# Substitutions at an antibody interface

Our target was an alpha-glycerophosphate oxidase C-terminal domain-containing protein from Pseudomonadota.

Target sequence, whose residues carry no prefix: MPGGDFPVDGYEREVERLGAKHAYLDAALARRLIRLYGTCAAELLGDAKKTEDLGRQFGAGLSEREVTWLREKEFAATADDVLWRRTKLGLRLDAKQADELAAWLAA

Starting antibody Fv, with heavy (H:) and light (L:) chains each numbered sequentially: VH: EVQLVQSGAEVKKPGSSVKVSCKASGYKAGFGFMHWVRQAPGQSLEWIGYIDTLEGAADYNQKFKNRATLTVDNPTNTAYMELSSLRSEDTAFYYCVNRQNFPQYWGQGTLVTVSS VL: DIQLTQSPSTLSASVGDRVTITCRASESLSDYDIDDLTWFQQKPGKAPKLLMYAGSNLQSGVPSRFSGSGSGTEFTLTISSLQPDDFATYYCQQSRSVPYSFGQGTKVEVK

The two are predicted to dock like this:
């Protein structure tokens, strides 16, 4: 997992640093991005200045920008790759949201 | 509109324990990290530790590790700081601080007085 | 552990003065384009109030007469024209390394 080499004592610092640069992020999202992507979270978000810059929202804070990152950088091809293998957001999306993600990925 | 409301002032005897509560309200997403900081009268601030309110894991200033316990009760959005084996030098204002994606929110402070 | 030393410890000033407060860290607080340094204002009997974060970013609602600068081990808080509301004690805090720590404070008082 990219960025999974964070020491425990760096976790809170990196969440706060990401939030300082991307103030539009809510706390849960900033923490999830740092947990999953470590310092790559900043590269994933790039020059985004507001939530709308992340593109389509699939639920539970999963954005088009994150899905694009997973597809291009971590080779997630299907909704199951995204929801269960890479993020575990499958526990938090309903069937309609999961189907919408699958449809988006197939297009 | 985020508010942190702390429990009231306490007077304690040396050797006892105190548990300060901090109830969070008015936020839209996630509770974030809850930090605890104290300030003895007329002195600077001292960081006690933080708790990750989603995972329940805490990290402590080593000075307090064997005496401080940070917990959270997510159903009530309330964080707790318990300090045991109290001494007179523990007399201070104790603050909870929510730190997530700035701004930071501070509780109003709880004066804990430790005296014989 | 990272120690923060503020200077001066006490500063007497008049309304309209330019005020400069320095915070020195025992280790660098800088990484990439982020400084792990925060400034607070505290008035007697009140909780500290956030002024600046990440070294030089002004918190929403804080007057623009406050500014932050510096990097590495030396940081400065500047009040360009002191107002009556600005008489208070100012603290820097580092969030680079646990245990997080604060400077000893700088009291700005009426000359």
């Amino acid at each position: 997992m990219p960025g999974g080499d964070f020491p425990v004592d760096g976790y809170e610092r990196e969440v706060e640093r990401l939030g300082a640069k991307h103030a539009y992020l809510d706390a849960a999202l900033a923490r999830r991005l740092i947990r999953l992507y470590g310092t790559c979270a900043a590269e994933l978000l790039g020059d985004a200045k507001k939530t709308e810059d992340l593109g389509r929202q699939f639920g539970a804070g999963l954005s088009e920008r994150e899905v694009t990152w997973l597809r291009e950088k971590e080779f997630a091809a299907t909704a199951d790759d995204v929801l269960w293998r890479r993020t575990k957001l499958g526990l938090r999306l309903d069937a309609k949201q999961a189907d919408e993600l699958a449809a988006w990925l197939a297009a | 509109e985020v508010q942190l409301v702390q429990s009231g002032a306490e007077v304690k005897k040396p050797g006892s324990s105190v548990k300060v509560s901090c109830k969070a309200s008015g936020y839209k997403a996630g509770f974030g990290f809850m930090h605890w900081v104290r300030q003895a009268p007329g002195q600077s601030l001292e960081w006690i530790g933080y708790i990750d309110t989603l995972e329940g894991a805490a990290d402590y200033n080593q000075k307090f590790k064997n005496r401080a316990t940070l917990t959270v009760d997510n159903p009530t959005n309330t964080a707790y700081m318990e300090l045991s084996s109290l001494r007179s030098e523990d007399t201070a204002f104790y603050y909870c601080v929510n730190r997530q994606n700035f701004p930071q929110y501070w509780g109003q402070g709880t004066l804990v007085t430790v005296s014989s | 552990d990272i120690q923060l030393t503020q200077s001066p410890s006490t500063l007497s000033a008049s309304v309209g003065d330019r005020v400069t407060i320095t915070c020195r860290a025992s280790e660098s607080l800088s990484d990439y384009d982020i400084d792990d340094l925060t400034w607070f204002q505290q008035k007697p009997g009140k909780a500290p109030k956030l002024l600046m974060y990440a070294g030089s970013n002004l918190q929403s609602g804080v007057p623009s007469r406050f500014s932050g600068s510096g990097s590495g081990t030396e940081f400065t808080l500047t009040i360009s024209s002191l107002q009556p509301d600005d008489f208070a004690t100012y603290y820097c805090q580092q969030s680079r390394s646990v245990p997080y720590s604060f400077g000893q404070g700088t009291k700005v008082e009426v000359k």

Every structure and binding outcome here was predicted by computer rather than measured.

## Candidate 1

We began with H:D52N+H:F102Y+L:Y53H. H:D52 had formed a salt bridge with R31, while both aromatic residues rested against A20.

In this variant, the binder's predicted hold on the target was about unchanged, and the starting design remained our baseline. The pose shifted: H:N52 hydrogen-bonded to E12, H:Y102 grazed A23 and Y24, and L:H53 met A23. New contacts may have offset those lost.

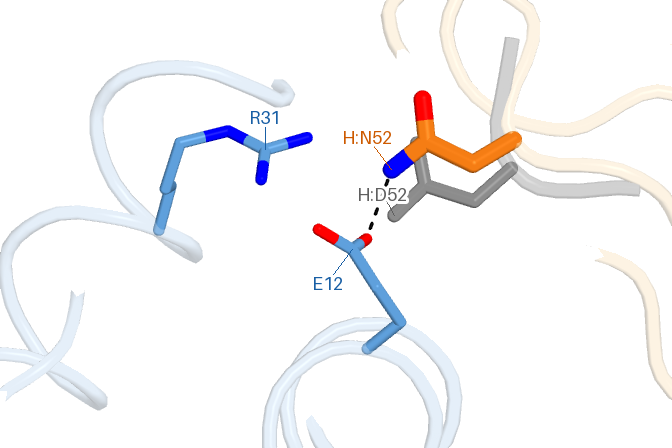
H:D52N is shown near E12 and R31, with the old binder laid onto the new pose (old side chain gray, new orange, target blue). Each close-up shows one of several predicted models, with close polar atoms joined by dashes; the discussion ignores those that don't recur across predictions.

## Candidate 2

Next came H:F33P+L:S95Q. The H:F33 ring, in CDR-H1, had lain against Y11, E12 and V15, whereas L:S95 only brushed R13.

The binder bearing this pair was predicted to engage the target less tightly than the baseline. No reliable pose emerged, although proline plausibly could not cover the helix as the aromatic ring had.

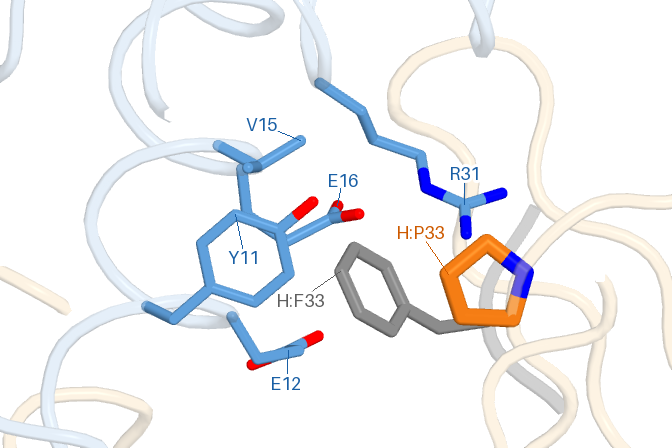
H:F33P is overlaid on the earlier pose beside Y11, E12, V15, E16 and R31.

## Candidate 3

H:F33I+L:R96W replaced the same ring, along with an arginine that made a backbone hydrogen bond with R13 but sat near the positive charges of R13 and R17.

With these in place, the modelled binder fell far below the baseline and could not be placed with confidence. Perhaps isoleucine covered too little surface, or tryptophan needed too much room.

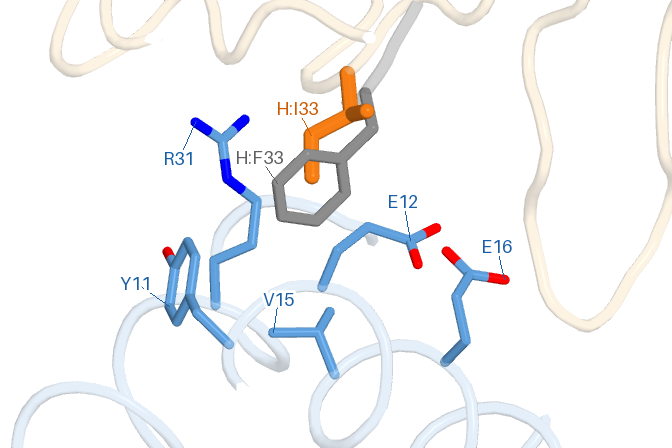
H:F33I is overlaid on the earlier pose beside Y11, E12, V15, E16 and R31.

## Candidate 4

Then came H:G30P+H:Y50E+H:N101F+L:Y100R. Both tyrosines had contacted E12, L:Y100 through a hydrogen bond. H:G30 skimmed A27, and H:N101 touched G19 and hydrogen-bonded to the L25 backbone.

The computed verdict was reduced binding. The geometry was uncertain, but an acid beside E12 and the removal of hydrogen-bonding groups were both reasonable suspects.

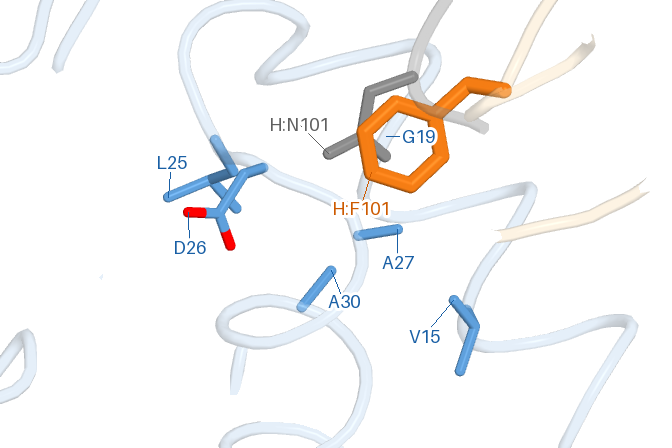
H:N101F appears with V15, G19, L25, D26, A27 and A30.

## Candidate 5

H:D52N+H:L54F+H:N101V+L:R96Y altered the CDR-H2 salt bridge and packing at R31, the asparagine's bond to L25, and the arginine against R13.

This set was expected to be highly detrimental to binding. Valine has no side-chain amide to offer L25, but without a trustworthy pose the loss could not be assigned to one substitution.

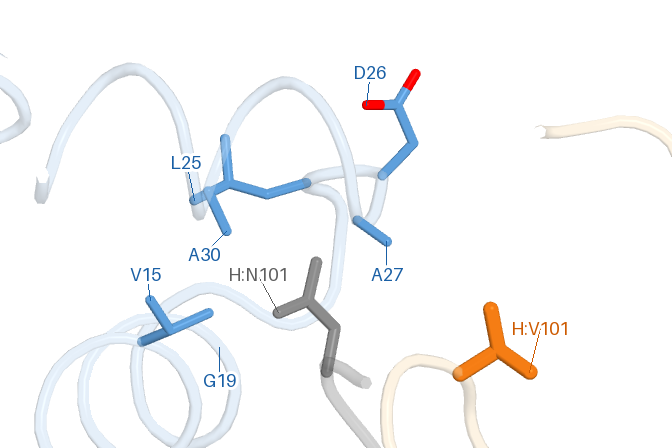
H:N101V is overlaid on the earlier pose near G19, L25 and A27.

## Candidate 6

H:N101V+L:R96Y+L:Y100F changed residues that had hydrogen-bonded with L25, R13 and E12, respectively.

The combination was flagged for a predicted affinity loss. Its contacts were unresolved, though removing the asparagine's amide and the hydroxyl of L:Y100 may have left polar target groups without partners.

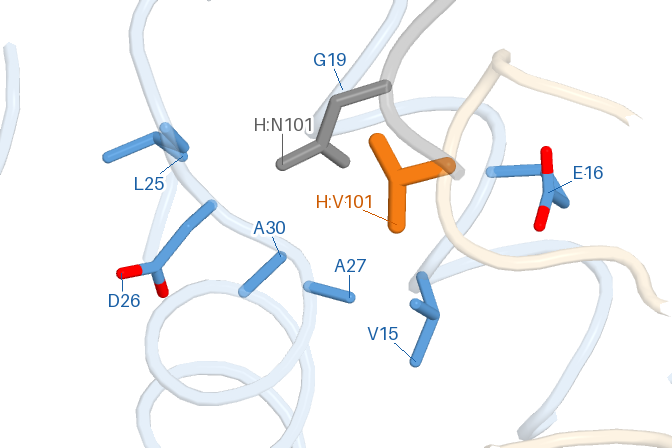
H:N101V appears with target residues including E16, G19 and L25.

## Candidate 7

With H:D52W+H:N101V+H:F102D+L:I34W, we moved across both chains. In that order, the original residues had contacted R31, L25, A20 and R17.

In this variant, the predicted hold was far weaker, and the model settled on no dependable arrangement. Bulky tryptophans, or a charge facing nonpolar A20, could have contributed.

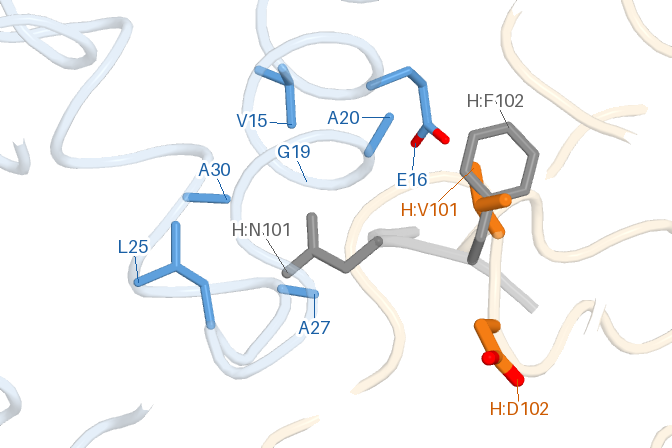
H:N101V+H:F102D is overlaid on the earlier pose near G19, A20 and L25.

## Candidate 8

H:F33E+L:Y100H changed two aromatic neighbors of E12, the first lying against it and the second hydrogen-bonding to it.

The binder bearing them was expected to engage the target far less tightly than the baseline. Its placement was unclear, but glutamate would probably sacrifice ring packing while repelling E12.

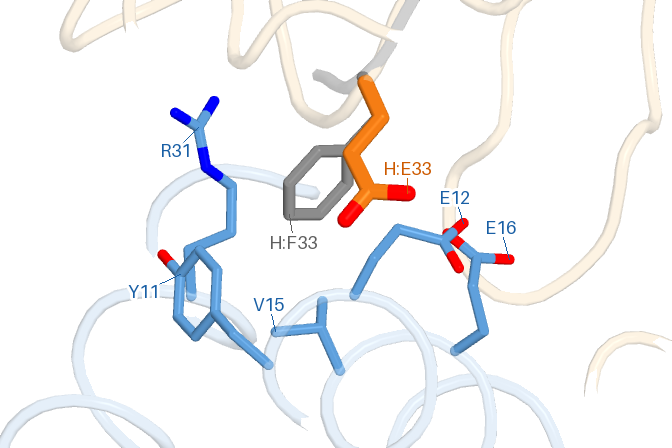
H:F33E is overlaid on the earlier pose beside Y11, E12, V15, E16 and R31.

## Candidate 9

In H:Y50H+H:L54F+L:R96Y+L:Y100L, the outgoing tyrosines had touched E12, the leucine R31, and the arginine R13.

With these substitutions, the binder greatly underperformed the baseline in the prediction. No convincing pose was available, so losing both tyrosines around E12 remained only a possible explanation.

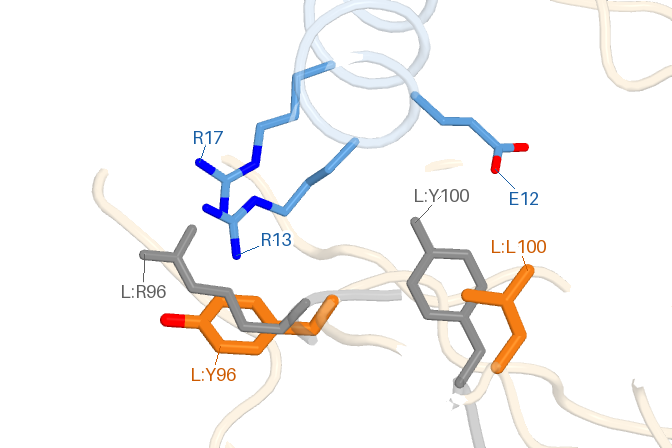
L:R96Y+L:Y100L appears with E12, R13 and R17.

## Candidate 10

H:D52L+H:N101I put hydrocarbon side chains where the baseline had a salt bridge to R31 and a hydrogen bond to L25.

The modelled verdict was reduced binding. The new contacts could not be established, but neither replacement can make those polar side-chain interactions, which may have mattered.

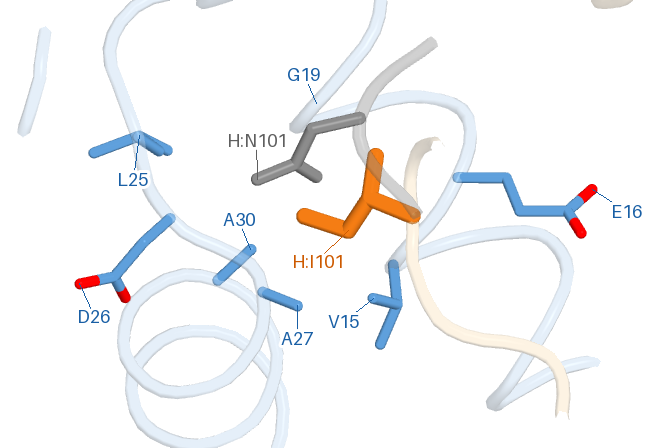
H:N101I appears with target residues including G19, L25 and D26.

## Candidate 11

We then came to H:L54N+L:I34L+L:Y53R. These positions had rested against R31, R17 and A20, the last from the light-chain framework.

The set was predicted to be strongly detrimental, and the binder's position was uncertain. Reduced nonpolar packing was one possibility, since even target arginines offer hydrocarbon stems to lean on.

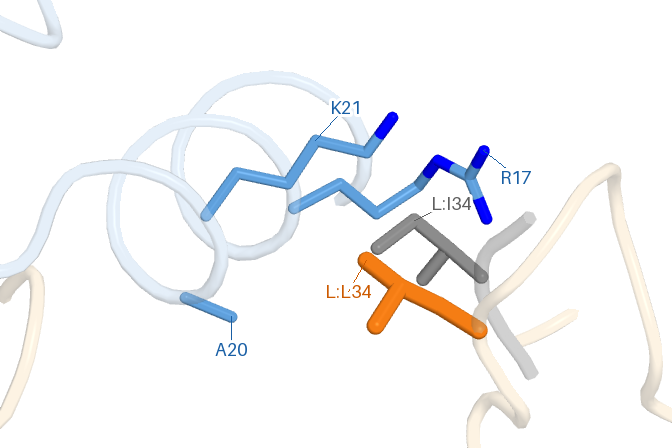
L:I34L appears with R17, A20 and K21.

## Candidate 12

H:L54M+H:R99K+L:D31E preserved every charge. H:L54 had leaned on R31, and H:R99, in CDR-H3, scarcely reached E12 and E16. L:D31 lay near acidic E14 and against R17, with which it made a backbone hydrogen bond.

This combination was flagged for a predicted affinity gain and became the baseline. H:K99 formed salt bridges with E12 and E16, and H:F102 gained contact with E16. H:M54 stayed against R31, while L:E31 kept the backbone bond. Pairing the target's acids plausibly helped, although no substitution was tested alone.

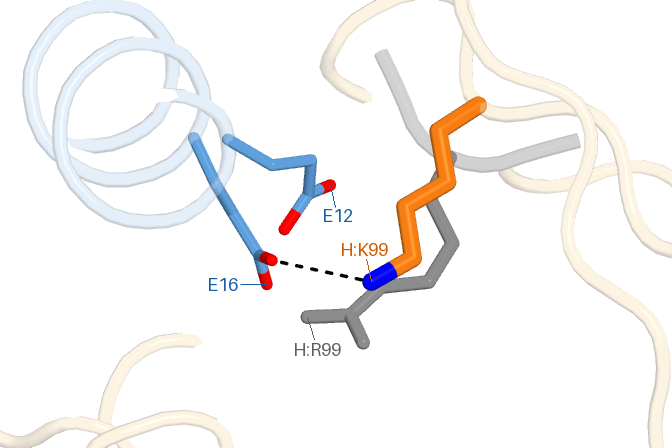
H:R99K appears with E12 and E16.

## Candidate 13

Next was H:F31D+H:A57I+H:K99R+L:R96Y. The first two positions had lacked steady target contacts. H:K99 bridged E12 and E16, and L:R96 still sat beside R13 and R17.

With these in place, the binder was predicted to outperform the baseline, and all were carried forward. The restored H:R99 kept both salt bridges, so these did not require lysine. H:D31 grazed A28, H:I57 brushed F6, P7 and Y11, and H:N101 lost its contact with G19.

L:Y96 retained the backbone bond with R13, probably with less charge repulsion. Its presence in earlier losing candidates showed why a group's result cannot be pinned on each member.

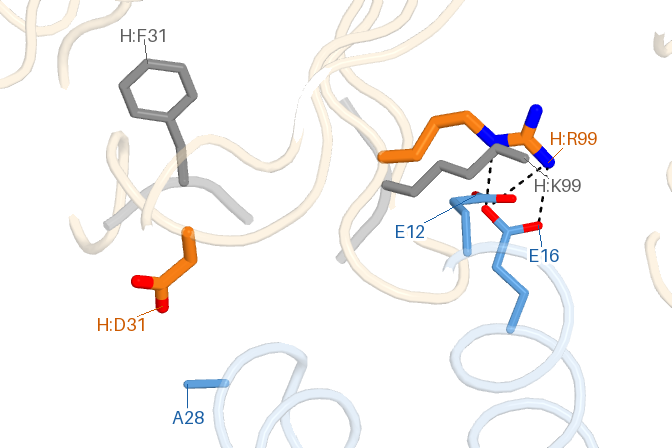
H:K99R+H:F31D appears with E12, E16 and A28.

## Candidate 14

H:G30N+H:P103I changed positions in CDR-H1 and CDR-H3 that had no persistent contact with the target.

The binder bearing them was predicted to engage more tightly and became the baseline. Neither new residue made steady contact, so direct interactions did not explain the gain. Elsewhere, H:D31 and H:M54 settled against A27 and H:D31 gained a backbone hydrogen bond with R31, while a salt bridge between H:K28 and D26 disappeared. Replacing glycine and proline may have reshaped the loops.

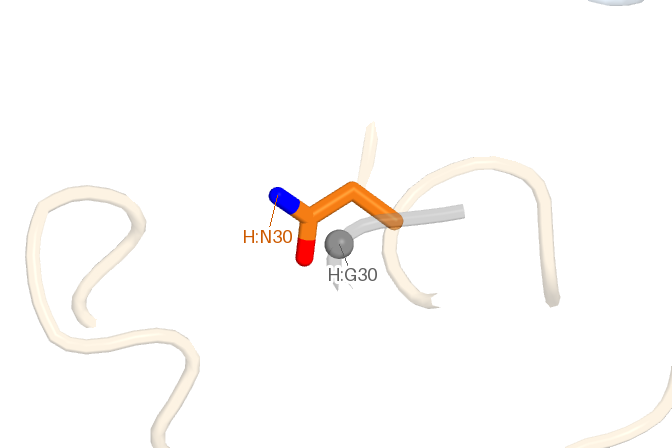
H:G30N is shown with the old binder laid onto the new pose and no target residue close enough to draw.

## Candidate 15

Then came H:D52E+H:A58M+H:F102N+L:Y96G. H:D52 had hydrogen-bonded to Y11 and paired with R31, and H:A58 skimmed P7. H:F102 and L:Y96 lay against E16 and R13, respectively, each with a backbone hydrogen bond.

With this set, the modelled binder fell far short of the baseline, which was retained. H:E52 kept the salt bridge but lost the Y11 hydrogen bond, and H:M58 found no steady partner. H:N102 met A20 instead of E16, and L:G96 kept only its backbone bond. Backbone bonds from H:D31 and H:G32 to R31 also vanished. These losses probably added up.

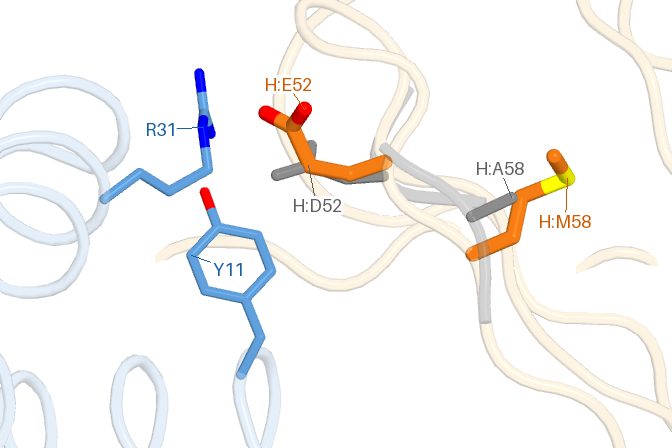
H:D52E+H:A58M appears with Y11 and R31.

## What the predictions favored

Candidate 14 was best overall, with predicted binding far better than the start. It carried H:G30N+H:F31D+H:L54M+H:A57I+H:P103I+L:D31E+L:R96Y.

Final sequence: VH: EVQLVQSGAEVKKPGSSVKVSCKASGYKANDGFMHWVRQAPGQSLEWIGYIDTMEGIADYNQKFKNRATLTVDNPTNTAYMELSSLRSEDTAFYYCVNRQNFIQYWGQGTLVTVSS VL: DIQLTQSPSTLSASVGDRVTITCRASESLSEYDIDDLTWFQQKPGKAPKLLMYAGSNLQSGVPSRFSGSGSGTEFTLTISSLQPDDFATYYCQQSYSVPYSFGQGTKVEVK

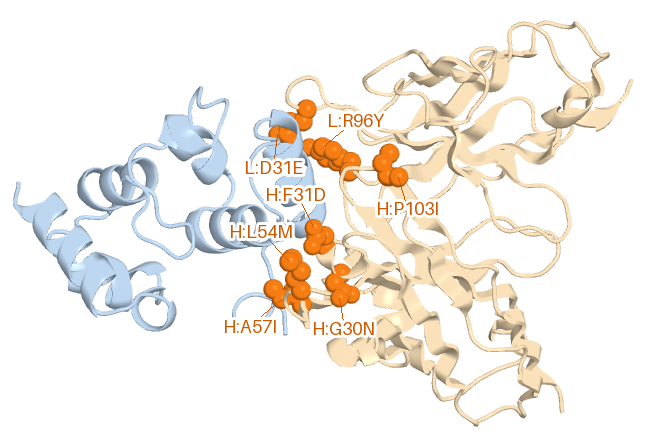
The final complex is shown with the target pale blue, the binder pale orange and side chains that differ from the start as orange spheres.

At the target's acidic patch, the predictions favored a positive side chain at H:99, arginine or lysine, facing E12 and E16. Around it, H:H35 and L:Y100 hydrogen-bonded to E12, while H:F33, H:Y50 and H:F102 supplied aromatic packing.

Opposite the target's arginines, they favored acids: H:D52 for R31, H:E55 for R35, and L:E31 and L:D36 for R17. Nonpolar H:M54, H:I57 and L:I34 lay against those same arginines, and neutral L:Y96 covered R13. Loop positions outside direct contact also appeared worth varying.

Because substitutions always came in groups, the warnings remained inferences. The predictions argued against replacing the H:F33 ring, placing acids beside E12, or stripping away several hydrogen bonds and aromatic contacts at once.